# Antibody variants against muconolactone Delta-isomerase

The binder, an antibody Fv, covers a mostly helical surface of muconolactone Delta-isomerase, along with neighbouring loops and a short stretch of strand. Charged and hydrophobic side chains mingle across this patch.

Target sequence: MEFLVRTVNNLPPDTPPERREELRRAERARARELREAGILKRLWRVPGTTGTVGLYEAADATELHDALASLPMFPWMTITVEPLATHPQEREA

Starting design: VH: QVQLVQSGAEVKKPGASVKVSCKASGYTFTYYDIHWVRQAPGQGLEWMGYILPKSGKTSYHQNFKDRVTMTRDTSISTAYMELSRLRSDDTAVYYCARGNIPASKSGGLAIWGQGTTVTVSS VL: DIVMSQSPSSLSASVGDRVTITCKSSQSLDYGFLANMFLAWYQQKPGKSPKLLIYWTSTRASGVPDRFSGSGSGTDFTLTISSLQPEDFATYYCQQSLKGITFGQGTKLEIK

Predicted structure:
Amino acid sequence: MEFLVRTVNNLPPDTPPERREELRRAERARARELREAGILKRLWRVPGTTGTVGLYEAADATELHDALASLPMFPWMTITVEPLATHPQEREA
Amino acid sequence: QVQLVQSGAEVKKPGASVKVSCKASGYTFTYYDIHWVRQAPGQGLEWMGYILPKSGKTSYHQNFKDRVTMTRDTSISTAYMELSRLRSDDTAVYYCARGNIPASKSGGLAIWGQGTTVTVSS
Amino acid sequence: DIVMSQSPSSLSASVGDRVTITCKSSQSLDYGFLANMFLAWYQQKPGKSPKLLIYWTSTRASGVPDRFSGSGSGTDFTLTISSLQPEDFATYYCQQSLKGITFGQGTKLEIK
């Protein structure tokens, strides 16, 4: 199944810069692992924001949740998930 | 059902090699790391390393890195561990195990094979 | 390697008892904001494969009864069984995943 995942990062603005960079590095490393496994397929920046949109592939909602919950910034993320079904026109191709 | 099924017991002489297979079923093989863990008789668990099935990338514990090779065949969802230059103290049960969290080493090992007994004797 | 030391090495207990097993790491497993993500607990019965009980210090694995709980931080971690059942007599291992993977030496829990 594919899922469209929108995230907004709510890391406190008073987070020390050194800790903020450490979290960003860890988040990028974890996202790379998910991408290398084929679970995170694409990632977009929402222009003019720190928000992201990701296209994920997982067998079910539990597997997707496990992947998302393993992200270092997960405790500070607001996440919305849209499960995607195959459109009939994609079957006709 | 999610499961890992390993090859059968092996008896080897010192200096030989052994190759253990681990066939995965019931899940997307490329999404989860496969780890190898051994247990000598009456002893605890010893981690040997892991393989990333999608890329084939491996990471080995220092104690094994000169003797172990981990591979996989994604077309049959099967991982392999080969240990060379066997010694009597390599006598153990060898397990394959799948990570709990997709593409992660930090969520524990959720699914275990039944184990493969390897006996090394002169 | 990060050494994981379990205490006690063995203990005897009765059905219905509350049991506490401790695990100490040779280095802190508290990796800043990633605290508690690097410790797991396993149960193993003779002749059987290990079974994951707890991951991320305190999260129960699927199908694990709520009498099992984990806690701790830094170098000190605890597995608690609140009311022992007959099927809980086994060997228990802790495991770190911050730097490679290492297991504790095990704690054997026996019927008194």

All structures and binding outcomes here come from computation, not measurement. Residues are numbered sequentially along each chain, without a standard antibody scheme.

## 1. Heavy-chain S104D

Heavy-chain Ser104, in CDR-H3, only grazes target Arg30. Swapped into the starting design, S104D severely impairs predicted binding and is dropped. The complex can no longer be modelled reliably. Aspartate might seem a natural partner for arginine, but its charge may be costly to shield from water here.

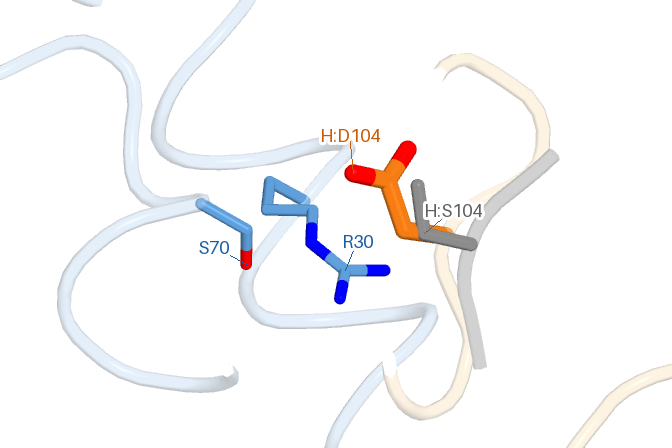
Heavy-chain S104D near target Arg30 and Ser70, with the old side chain gray, the new one orange and target residues blue. Only one of the repeated predictions is pictured each time, with dashes for its possible hydrogen bonds; the text counts only contacts that most of the models share.

## 2. Heavy-chain T30F

Heavy-chain Thr30, in CDR-H1, brushes target Ala37. The computed verdict on T30F is much worse binding, so threonine stays. No dependable binding arrangement emerges, perhaps because a phenyl ring needs more room than this spot offers.

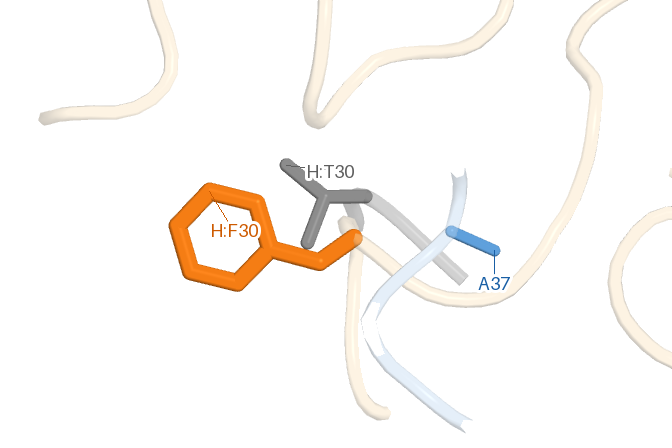
Heavy-chain T30F beside target Ala37.

## 3. Light-chain M37R

Light-chain Met37, in CDR-L1, just reaches target Ser70. M37R pushes predicted binding upward, giving the best design so far. Arginine rests against Ser70 and hydrogen bonds to its backbone. A long side chain tipped with donors probably turns a loose contact into a specific one.

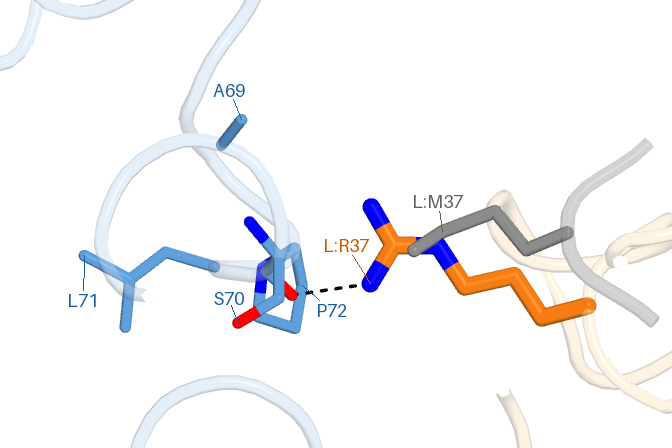
Light-chain M37R with target Ala69, Ser70, Leu71 and Pro72.

## 4. Heavy-chain A103V

Heavy-chain Ala103, in CDR-H3, makes a backbone hydrogen bond to target Arg30 and sits against target Leu34. With A103V installed, the design is expected to be a far inferior binder, and alanine is retained. The antibody's placement becomes uncertain. Valine's branch may crowd a close fit and displace the bonded backbone.

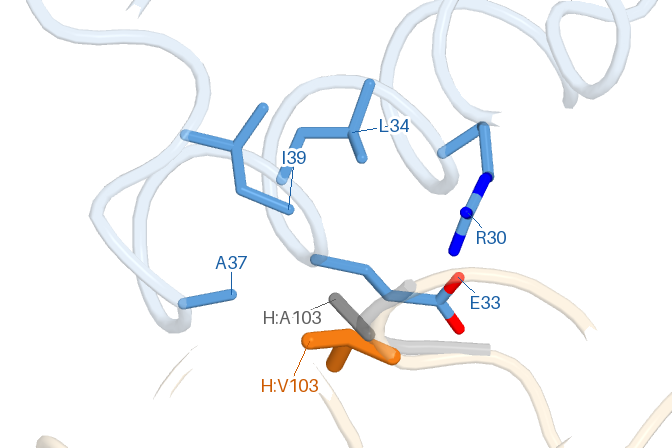
Heavy-chain A103V among target Arg30, Glu33, Leu34, Ala37 and Ile39.

## 5. Heavy-chain K105R and A110G

In CDR-H3, heavy-chain Lys105 lightly touches target Glu33, while heavy-chain Ala110 has no lasting target contact. With K105R and A110G, the binder is predicted to hold the target more firmly, and both changes carry forward.

Arg105 forms a salt bridge with Glu33, and Gly110 still makes no steady contact. The bridge is a plausible cause, since arginine's flat tip pairs well with a carboxylate. Glycine could also relax the loop, and this trial cannot separate the two.

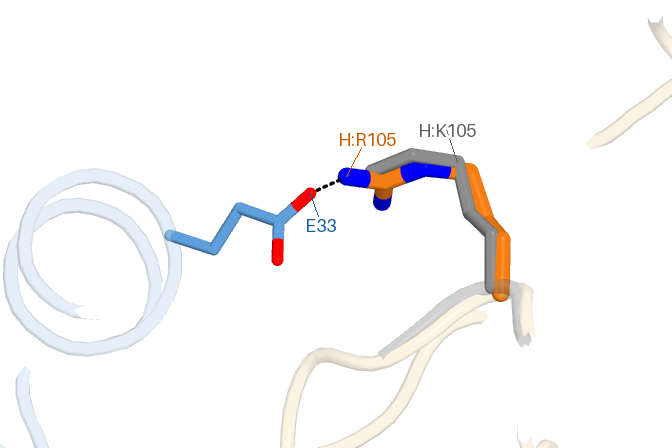
Heavy-chain K105R facing target Glu33.

## 6. Heavy-chain Y31H

Heavy-chain Tyr31, in CDR-H1, lies against target Ile39, Glu57 and Glu63. Swapped into the best design so far, Y31H boosts predicted binding and is kept. Histidine preserves those contacts and adds a hydrogen bond to Glu63, although heavy-chain Lys54 loses touch with target Gly38. The smaller ring seems to place a donor at a suitable distance from the glutamate.

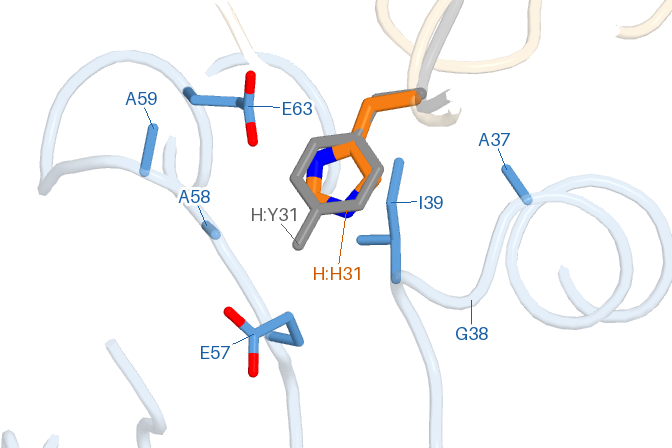
Heavy-chain Y31H with target Ile39, Glu57, Glu63 and their neighbours.

## 7. Light-chain R37G

Light-chain Arg37 hydrogen bonds to the backbone of target Ser70. The modelled verdict on R37G is worse binding, so arginine stays. Glycine has no lasting target contact, and light-chain Leu34 also comes away from target Pro72. Together with trial 3, this suggests that arginine provides an anchor that neither methionine nor glycine can.

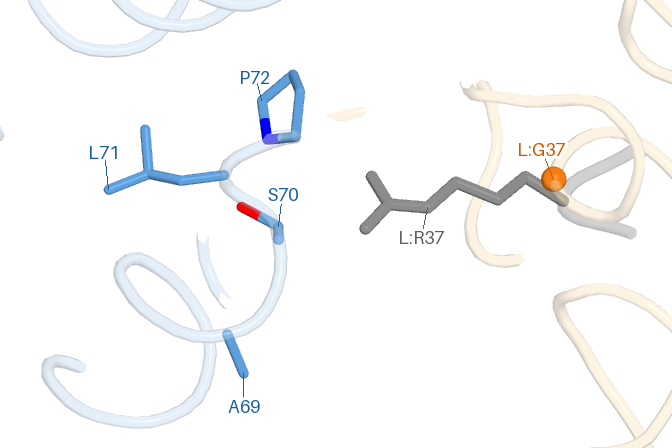
Light-chain R37G alongside target Ala69 through Pro72.

## 8. Light-chain F33Y

Light-chain Phe33, in CDR-L1, nestles against target Arg19, Leu23 and Trp76. F33Y basically leaves predicted binding where it is, and phenylalanine remains. Tyrosine touches the same residues, so the ring probably does the work while the hydroxyl adds little.

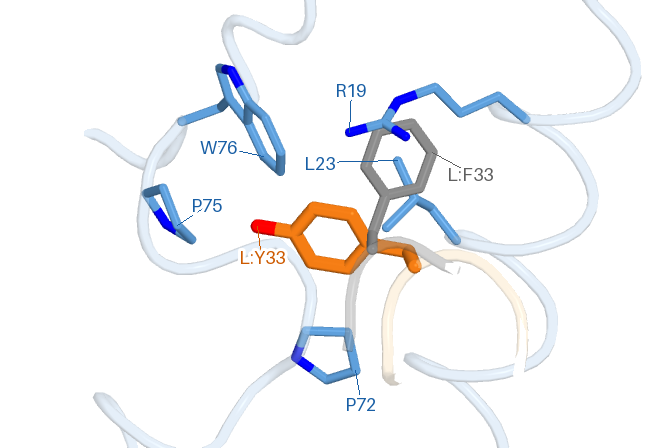
Light-chain F33Y near target Arg19, Leu23 and Trp76.

## 9. Heavy-chain H31R

Heavy-chain His31 contacts target Ile39, Glu57 and Glu63, hydrogen bonding to the last. With H31R installed, the design is predicted to be a much poorer binder, and the change is discarded.

Arginine forms salt bridges with both glutamates and leans on target Ile39, Glu57 and Ala58, while heavy-chain Lys54 regains target Gly38. These contacts do not explain the loss. Burying charges and restraining a long side chain may cost more than the bridges return.

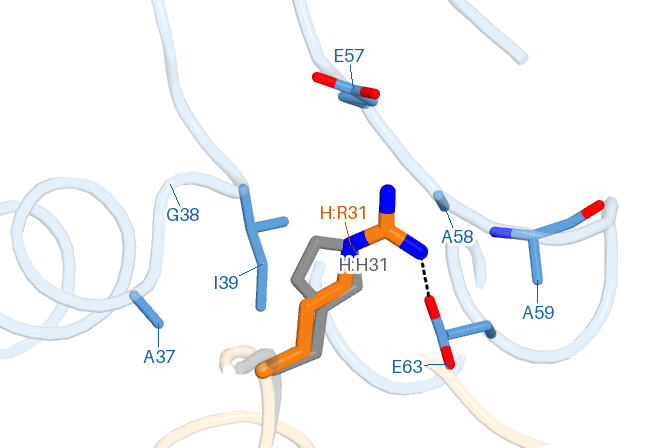
Heavy-chain H31R with target Ile39, Glu57, Ala58 and Glu63.

## 10. Heavy-chain Y32A

Heavy-chain Tyr32, in CDR-H1, presses against target Glu63 and hydrogen bonds to it. With Y32A, the binder is expected to hold the target far less firmly, so tyrosine is retained. No trustworthy model of the complex results. Alanine lacks both ring and hydroxyl, which likely removes an important support.

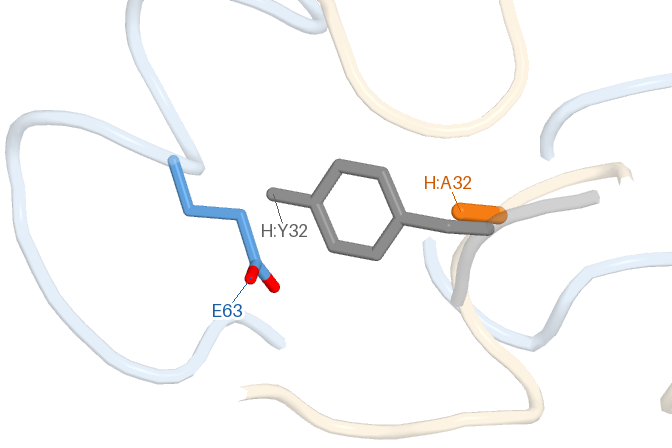
Heavy-chain Y32A beside target Glu63.

## 11. Heavy-chain I101F

Heavy-chain Ile101, in CDR-H3, skims target Arg30, Asp66 and Ser70. Introduced into the best design so far, I101F sharply impairs modelled binding and is dropped. Phenylalanine meets Asp66 and Ser70 more closely, and heavy-chain Arg105 gains packing against target Glu33. The added contacts leave the result unexplained, though the ring may cut polar groups off from water.

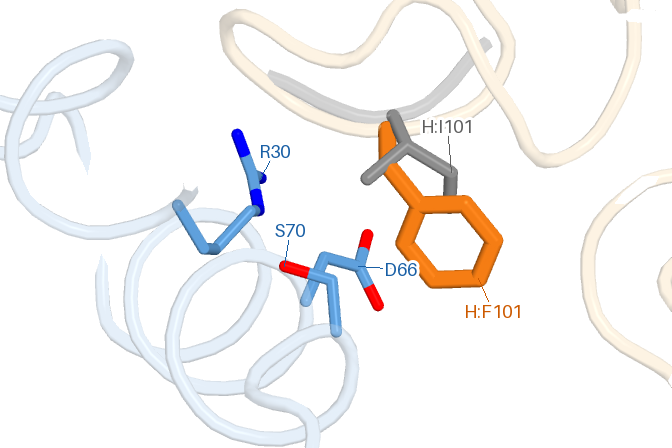
Heavy-chain I101F among target Arg30, Asp66 and Ser70.

## 12. Light-chain F33W

Light-chain Phe33 rests on target Arg19, Leu23 and Trp76. The predicted verdict on F33W is roughly steady binding, and phenylalanine stays. Tryptophan keeps Arg19 and Leu23 but trades Trp76 for target Glu22. This patch appears to accept aromatic rings of different sizes.

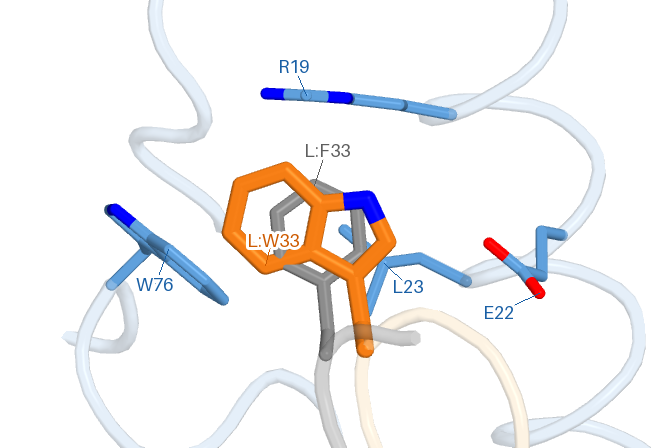
Light-chain F33W with target Arg19, Glu22, Leu23 and Trp76.

## 13. Heavy-chain H31M

Heavy-chain His31 sits against target Ile39 and Glu57 and hydrogen bonds to target Glu63. H31M pushes predicted binding steeply downward and is set aside. The bound arrangement is too uncertain to assign contacts. Flexible, nonpolar methionine presumably replaces neither the ring's shape nor its hydrogen bond.

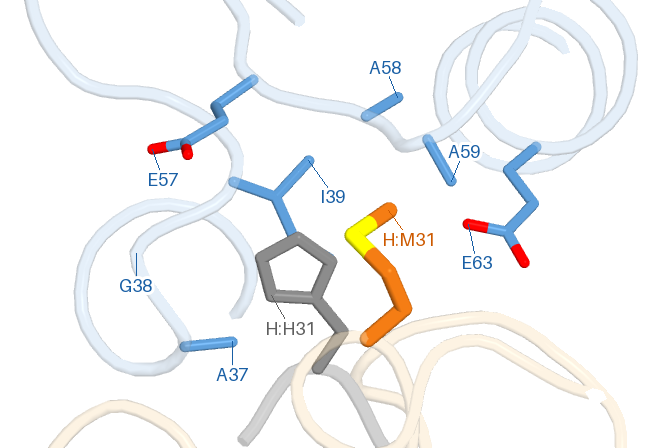
Heavy-chain H31M near target Ile39, Glu57 and Glu63.

## 14. Heavy-chain I101V and R105P

Heavy-chain Ile101 brushes target Arg30, Asp66 and Ser70, while heavy-chain Arg105 forms a salt bridge with target Glu33. With I101V and R105P, the binder is computed to hold the target less firmly, and neither change is kept.

Valine retains the same faint contacts, but proline only grazes Glu33. The lost bridge is a likely contributor, although a stiffer loop or the shorter valine could also matter.

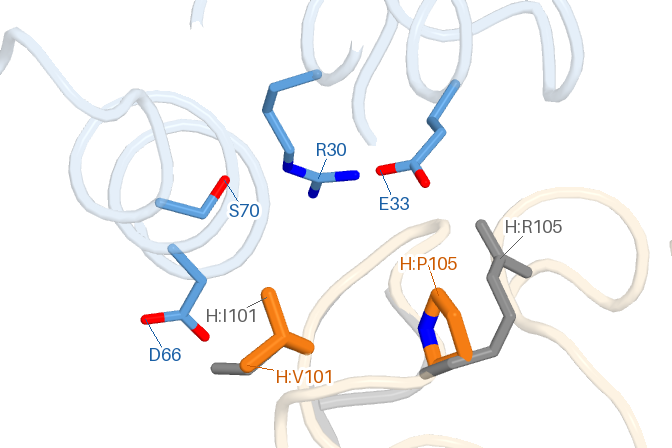
Heavy-chain I101V and R105P with target Arg30, Glu33, Asp66 and Ser70.

## 15. Heavy-chain H31W and K54W

Heavy-chain His31 engages target Ile39, Glu57 and Glu63, and heavy-chain Lys54, in CDR-H2, lies along target Glu36 and Ala37. Swapped in together, H31W and K54W greatly impair predicted binding, and both are dropped. The antibody cannot be placed with confidence. Either bulky ring might crowd the interface, but their effects are not separated.

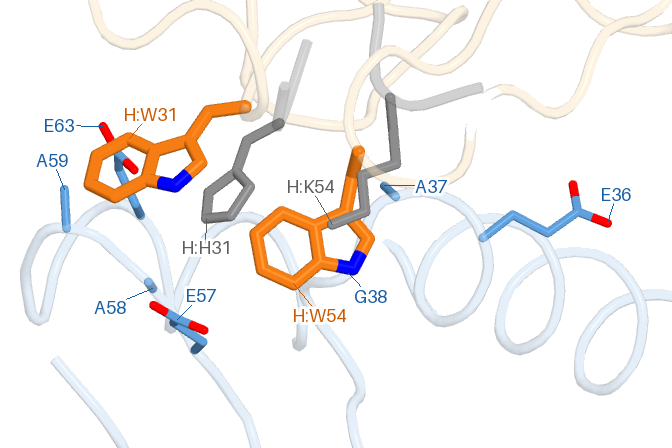
Heavy-chain H31W and K54W near target Glu36, Ala37, Glu57 and Glu63.

## The best design overall

The design from trial 6 ranks highest, with predicted binding far better than the start and a confidently modelled interface. It carries light-chain M37R and heavy-chain Y31H, K105R and A110G.

Final design: VH: QVQLVQSGAEVKKPGASVKVSCKASGYTFTHYDIHWVRQAPGQGLEWMGYILPKSGKTSYHQNFKDRVTMTRDTSISTAYMELSRLRSDDTAVYYCARGNIPASRSGGLGIWGQGTTVTVSS VL: DIVMSQSPSSLSASVGDRVTITCKSSQSLDYGFLANRFLAWYQQKPGKSPKLLIYWTSTRASGVPDRFSGSGSGTDFTLTISSLQPEDFATYYCQQSLKGITFGQGTKLEIK

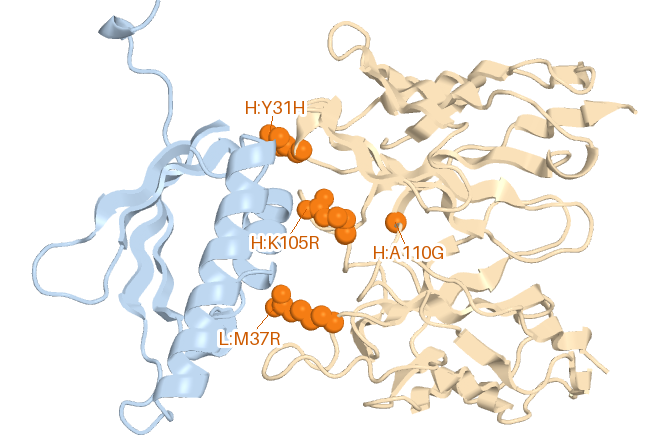
The final complex, with the target pale blue, the binder pale orange and side chains that differ from the start as orange spheres.

## What this target wants from a binder

The predictions favor hydrogen-bonding rings facing target Glu63: a compact histidine at heavy-chain 31 and tyrosine at heavy-chain 32. They favor arginine at light-chain 37, reaching the backbone of target Ser70. Arginine at heavy-chain 105, opposite target Glu33, also looks useful, though that position is never changed alone.

Heavy-chain Pro102 and Ala103 present their backbone to target Arg30, and position 103 appears to need a small side chain. Light-chain Leu34 and Trp56 cover target Pro72 and Ser70, respectively, while light-chain 33 accepts phenylalanine, tyrosine or tryptophan about equally.

In the heavy chain, the predictions disfavor phenylalanine at 30 or 101, arginine or methionine at 31, alanine at 32, valine at 103 and aspartate at 104, as well as the pairs I101V with R105P and H31W with K54W. Overall, they favor well-placed polar contacts over added bulk, and even a new salt bridge seems to help only where the side chain fits.